# Designing a minibinder for PinR

The target is PinR, a site-specific recombinase of the DNA invertase Pin family.

Target sequence: MAVYGYTRVSTEDQVEGTSLDDQARRVIGAAMSHGLELTHTYREEGVSGGVSLFNRPEGCKLAFLREGDTVIVSKLDRMFRDARDALNVIDDWSELGVRLIIADFGDVMDKANPFARFMIEILAVFSGEERRRIKERTLAGRRAKKESGGHLGGHPPFGYRKIGSGRGARLVPDLEQQDAITTIKVARLKGFSYRDIQKIVEKRHGLGVSHVTIRRVVMGETQNVDA

Starting binder: EELLDELLDEDLDEIIKLFKSRLKDFKDFDKLMGKLFSEMVKMYGFDGDFNDDEFIKLLIAFMIRDFVGDDDDFWEEFR

All structures here are computer models, and all binding effects are predicted from them rather than measured.

## Helices 1 and 3 of the binder

Does L8I/F19W reduce the binder's affinity for the target?

Prediction: Yes, it reduces it. Both mutations lie in helix 1. Neither the starting binder nor the mutant docks reliably, so contacts cannot explain the difference.

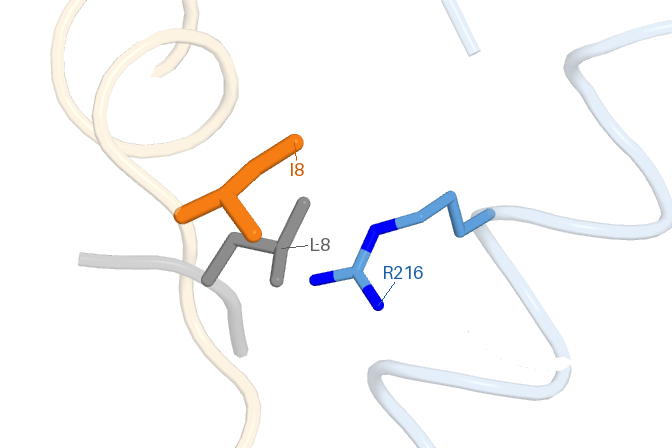
L8I near target Arg216, with old side chains gray, new ones orange and target residues blue. Throughout, dashed lines are the polar contacts of just the one model drawn; some don't hold up in repeat predictions, and the text doesn't count them.

Does F19Y/D66K/V68I improve affinity?

Prediction: Yes, affinity improves, and this mutant becomes the current lead. A defined pose appears, with binder Tyr19 against target Phe118. In helix 3, Ile68 forms backbone hydrogen bonds with target Leu76 and Asp77 and nestles against Leu76, Met119 and Leu123, while Lys66 only grazes the target. The larger branched side chain at 68 plausibly suits that greasy patch, but the three mutations share the credit.

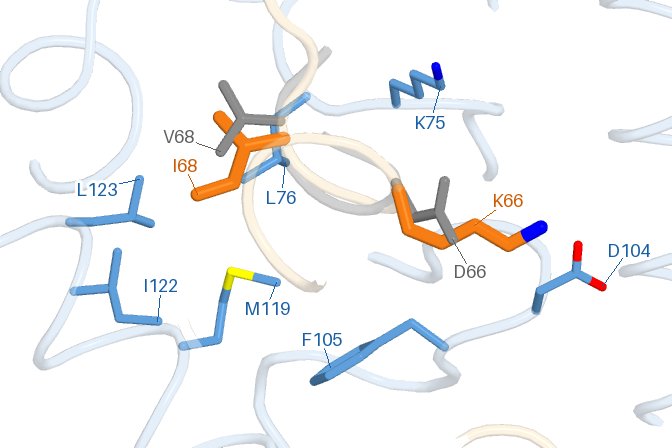
V68I and D66K beside target Lys75, Leu76, Asp104, Met119 and Leu123.

How does F67N/I68E compare with the current lead?

Prediction: It probably underperforms by far, and no reliable pose remains. In the lead, binder Phe67 touches target Ile102, Asp104, Phe105 and Met119, with its backbone bonded to Leu76. Placing an amide there and a charge at 68 likely makes burial in this mostly nonpolar site costly.

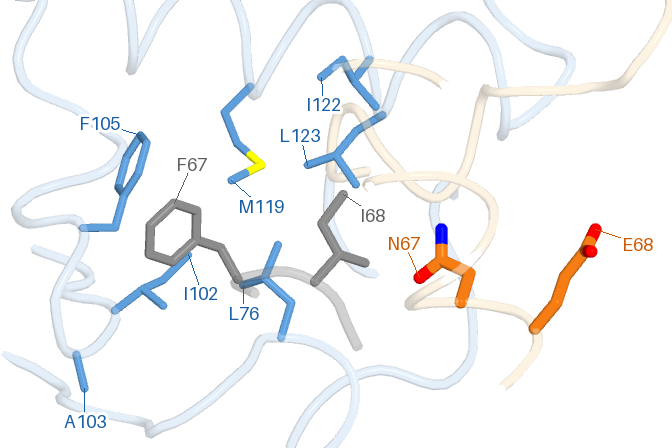
F67N and I68E overlaid on the earlier pose, near target Leu76, Ile102, Phe105 and Met119.

Would E14M/K66P/E77D disrupt binding?

Prediction: Yes, severely, and the docking becomes uncertain. Binder Glu14 and Lys66 make only glancing contacts in the lead, and loop residue Glu77 sits near the like charge of target Asp82. Proline may distort helix 3 just before Phe67 and Ile68.

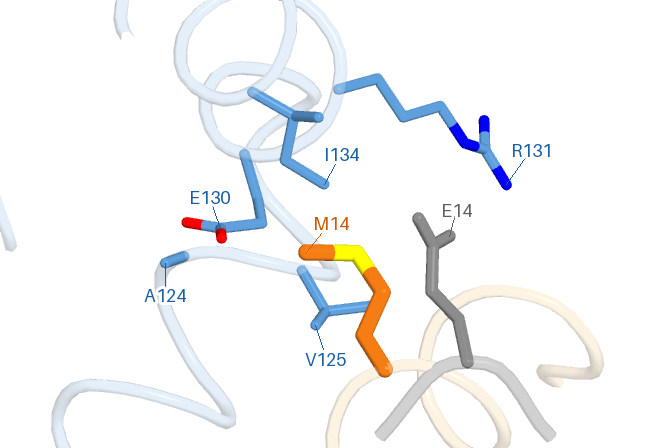
E14M overlaid on the earlier pose, near target Val125, Arg131 and Ile134.

Weaker or stronger: the binder with D11I/E14K/F74I?

Prediction: Weaker, with no dependable pose. The mutant gives up the salt bridge from binder Asp11 to target Arg131, and the helix 4 ring of Phe74 that lies against target Asp77 and Phe80 through Ala83. Either loss could matter, as could the charge reversal at 14.

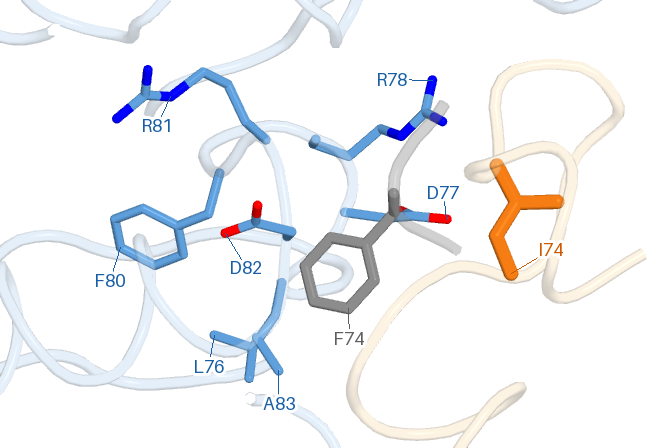
F74I overlaid on the earlier pose, beside target Asp77, Phe80, Arg81 and Ala83.

## Around target Phe115, Phe118 and Glu121

Does R22E/F67H reduce affinity?

Prediction: Yes, sharply, and the pose is no longer defined. In helix 1, binder Arg22 pairs with target Glu121, which glutamate would be expected to repel. His67 also brings a more polar ring to the site beside target Phe105 and Met119.

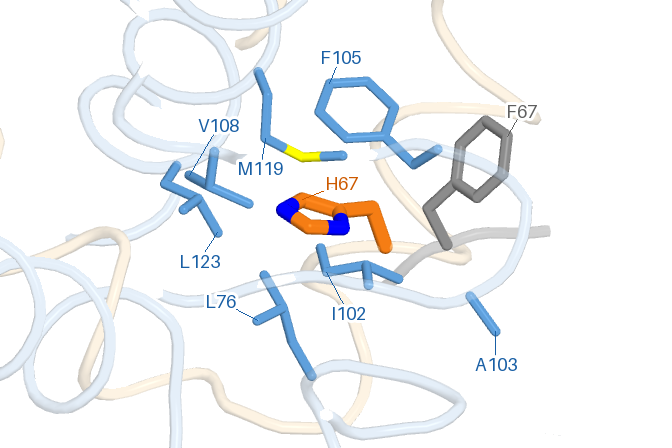
F67H overlaid on the earlier pose, near target Ile102, Phe105 and Met119.

Is affinity improved by R22Y/F78L?

Prediction: Yes, greatly, and this mutant is now the current lead. Binder Arg22 had a salt bridge to target Glu121 but sat near the positive Arg117. Tyr22 hydrogen-bonds to Glu121 and rests against Pro114, Arg117 and Phe118, probably gaining packing while easing repulsion. Loop residue Leu78 touches target Phe126, as Phe78 did. The pose also moves, bringing binder Phe29 onto target Pro114, so the gain cannot be assigned to Tyr22 alone.

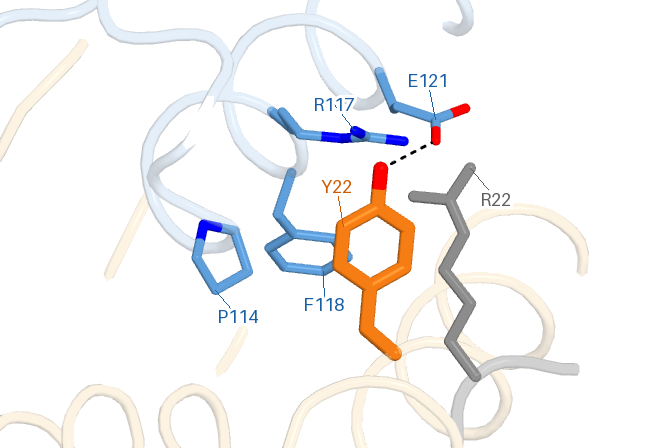
R22Y among target Pro114, Arg117, Phe118 and Glu121.

How does L8W/F29R/F67Y fare against the current lead?

Prediction: It probably falls far short, with no settled pose. Binder Phe29, in helix 2, covers target Pro114, Phe115 and Phe118, an unpromising place for arginine's charge. Tyr67 adds a hydroxyl at a largely nonpolar site, and Trp8 adds bulk where leucine met target Lys135.

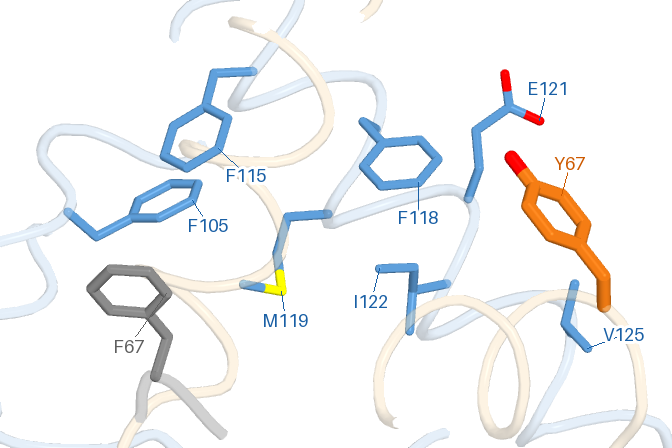
F67Y overlaid on the earlier pose, near target Phe105, Phe115 and Met119.

## The binder's loops and neighboring helices

Would F37Y/D71L disrupt binding?

Prediction: Yes, binding is disrupted. Binder position 37 makes no lasting target contact with either ring. Loop residue Asp71 forms salt bridges with target Arg8 and Arg78, whereas Leu71 lies against Asp77 and Phe80 through Ala83 in a shifted pose. The new packing apparently fails to repay the lost charge pairs.

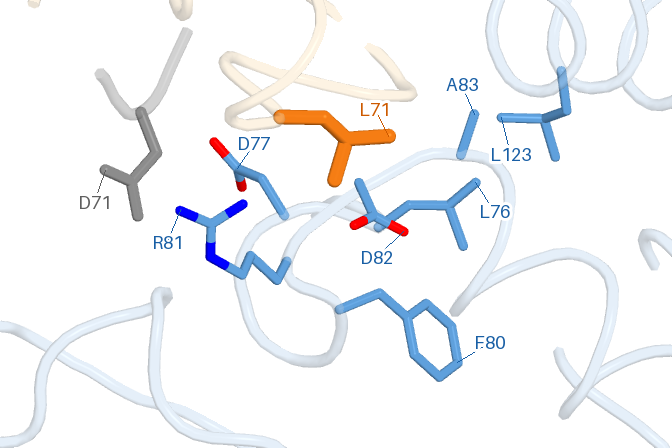
D71L beside target Asp77, Phe80, Arg81, Asp82 and Ala83.

Is the binder with Y44S/G48V weaker or stronger?

Prediction: Much weaker. Neither original residue steadily contacts the target, and Ser44 merely brushes target Phe126. Yet the pose moves, and binder Phe67 loses target Ile102. Removing a helix 2 ring or a flexible loop glycine may disturb the binder's own fold.

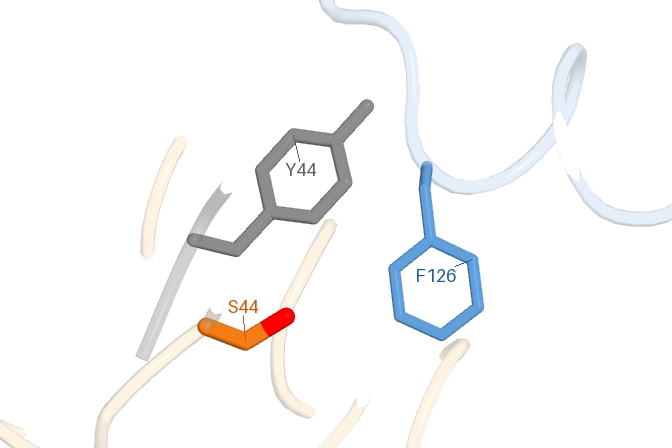
Y44S near target Phe126.

Does D9M/M33L/F74Y lower affinity?

Prediction: Yes, substantially. Binder Met33 touches target Phe115, but Leu33 does not, and position 9 stays off the interface. Tyr74 keeps most of the old ring's contacts and hydrogen-bonds to the backbone of target Ala83. The shifted pose separates binder Met63 from target Ile122 and costs Ile68 its packing on Leu76, which may outweigh the new bond.

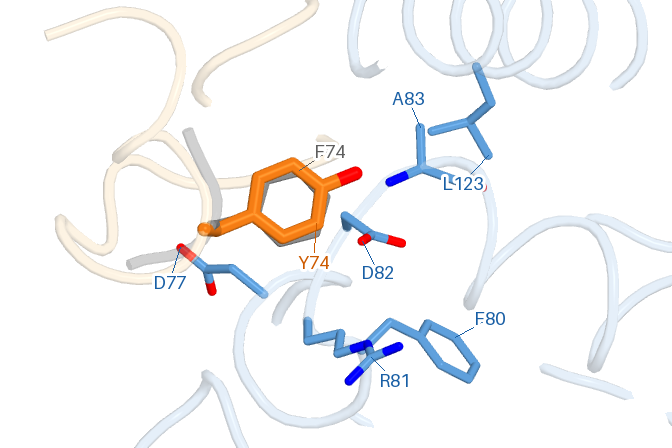
F74Y beside target Asp77, Phe80, Arg81, Asp82 and Ala83.

## The target's hydrophobic face and its edges

Does L18Y/F46L/M63Q improve affinity?

Prediction: No, affinity drops steeply, and docking is unreliable. In helix 3, binder Met63 lies among target Phe115, Phe118, Met119 and Ile122, which offer glutamine's amide few partners. The mutant also enlarges Leu18, beside target Glu121, and changes Phe46, a loop residue without steady target contact.

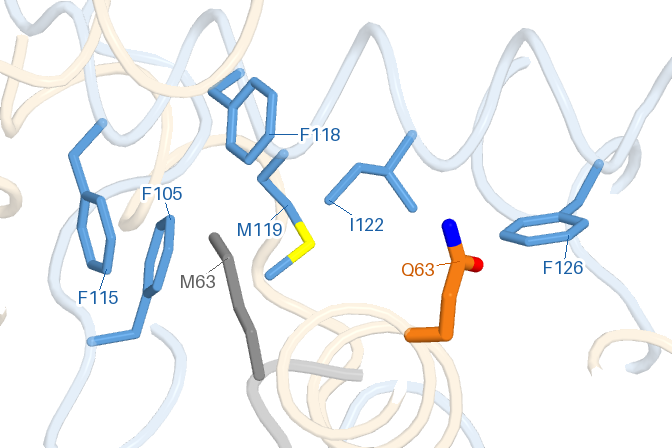
M63Q overlaid on the earlier pose, among target Phe115, Phe118, Met119 and Ile122.

How does F29Q/D47N measure up to the current lead?

Prediction: It probably does far worse. Binder Gln29 retains target Pro114 but loses Phe115 and Phe118, while loop position 47 stays off the interface. Binder Phe26 moves onto those two rings as the pose changes, apparently without making up for Phe29.

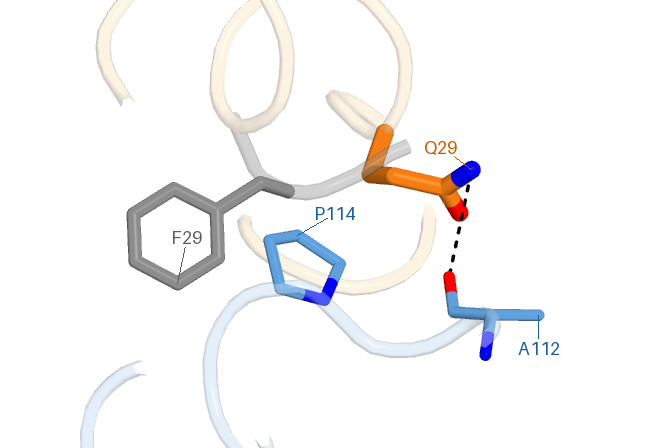
F29Q near target Ala112 and Pro114.

Would Y19R/F74Y disrupt binding?

Prediction: Yes, badly, leaving no trustworthy pose. Arg19 puts a charge where the binder's tyrosine met target Phe118. Tyr74 has now appeared in two poorly performing mutants, though never alone, so its role is unresolved.

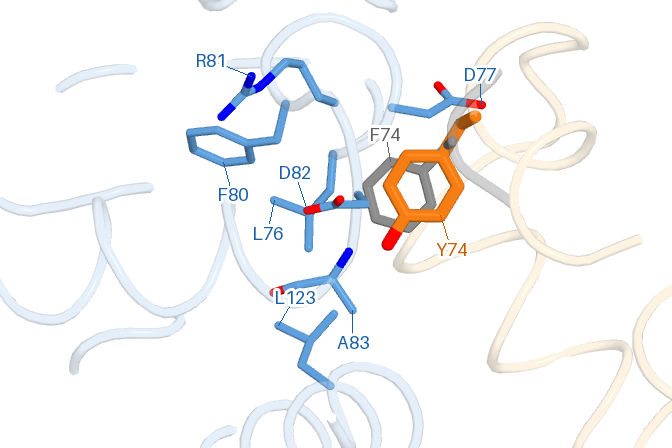
F74Y overlaid on the earlier pose, near target Asp77, Phe80 and Ala83.

Weaker or stronger: the binder with S21K/M63F?

Prediction: Stronger, making this the current lead. Binder position 21 has no steady target contact before or after. Phe63 keeps target Phe115, Phe118 and Met119 and trades Ile122 for Phe105, suggesting that a ring suits this aromatic cluster. The pose also adjusts so that binder Lys66 forms a salt bridge with target Asp104. Neither mutation is tested alone.

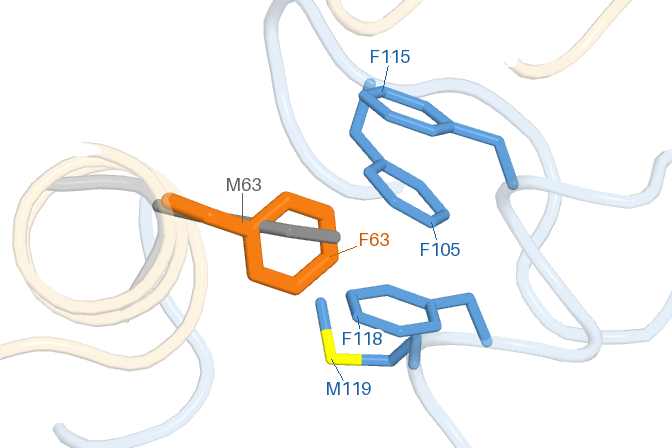
M63F among target Phe105, Phe115, Phe118 and Met119.

Does K24P/I64L/E77F reduce affinity?

Prediction: Yes, heavily, and the pose becomes uncertain. Binder Lys24 is off the interface, but proline could upset helix 1. Leu64 reshapes a side chain that touches target Ile122, and Phe77 replaces an acid that skims target Arg131, Arg132 and Lys135. The contacts single out no cause.

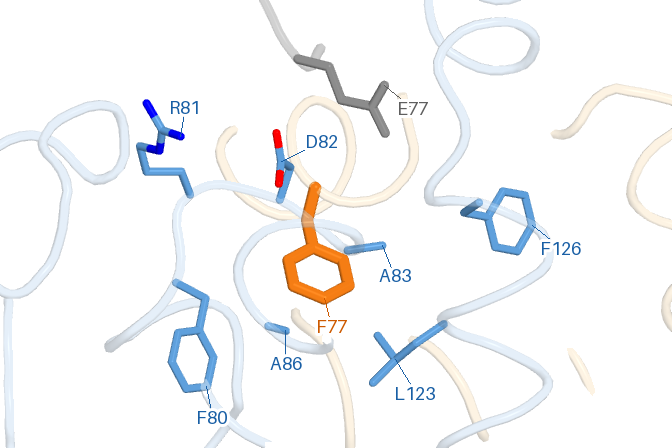
E77F overlaid on the earlier pose, near target Phe80, Ala83 and Phe126.

Does affinity improve with L7N/F67D/L78F?

Prediction: No, it falls sharply, with no reliable docking. Asp67 probably pays dearly for placing a charge among nonpolar residues and beside target Asp104. Asn7 replaces a leucine that touches target Arg131, while binder Leu78 has no steady target contact in the lead.

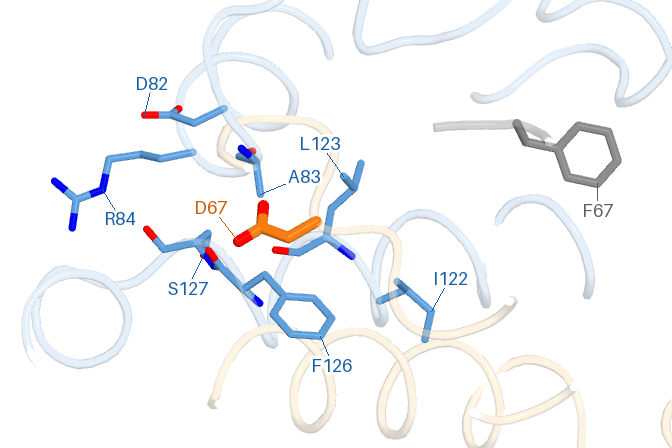
F67D overlaid on the earlier pose, near target Ala83, Leu123 and Phe126.

## What PinR asks of a binder

The best design carries F19Y/S21K/R22Y/M63F/D66K/V68I/F78L. It has a confidently modelled interface and is predicted to bind far better than the starting binder.

Final binder: EELLDELLDEDLDEIIKLYKKYLKDFKDFDKLMGKLFSEMVKMYGFDGDFNDDEFIKLLIAFFIRKFIGDDDDFWEELR

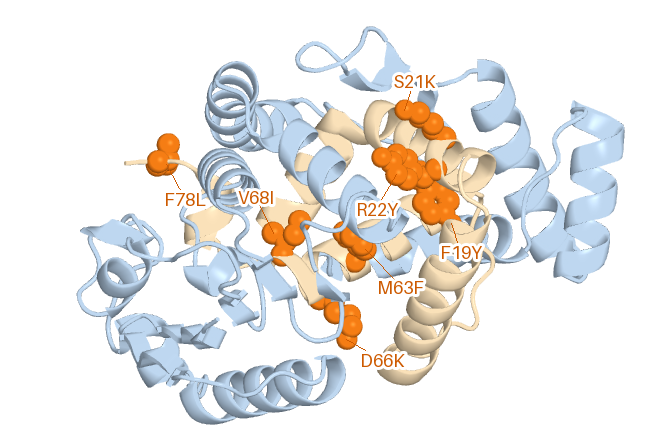
The final complex, with the target pale blue, the binder pale orange and mutated side chains as orange spheres.

The predictions favor covering target Phe105, Phe115, Phe118, Met119 and Leu123 with large nonpolar side chains: phenylalanine at binder positions 29, 63 and 67, methionine at 33 and isoleucine at 68. The backbone at 67 and 68 should remain placed to hydrogen-bond with target Leu76 and Asp77.

Around that core, they favor binder Tyr22 for packing and bonding to target Glu121, Asp71 for target Arg8 and Arg78, Lys66 for target Asp104, and Phe74 against target Phe80 through Ala83.

Since every mutant combines mutations, these preferences are inferences. The models argue against polar or charged replacements at binder positions 29, 63, 67 and 68, against helical prolines, and against assuming that residues off the interface are free to change.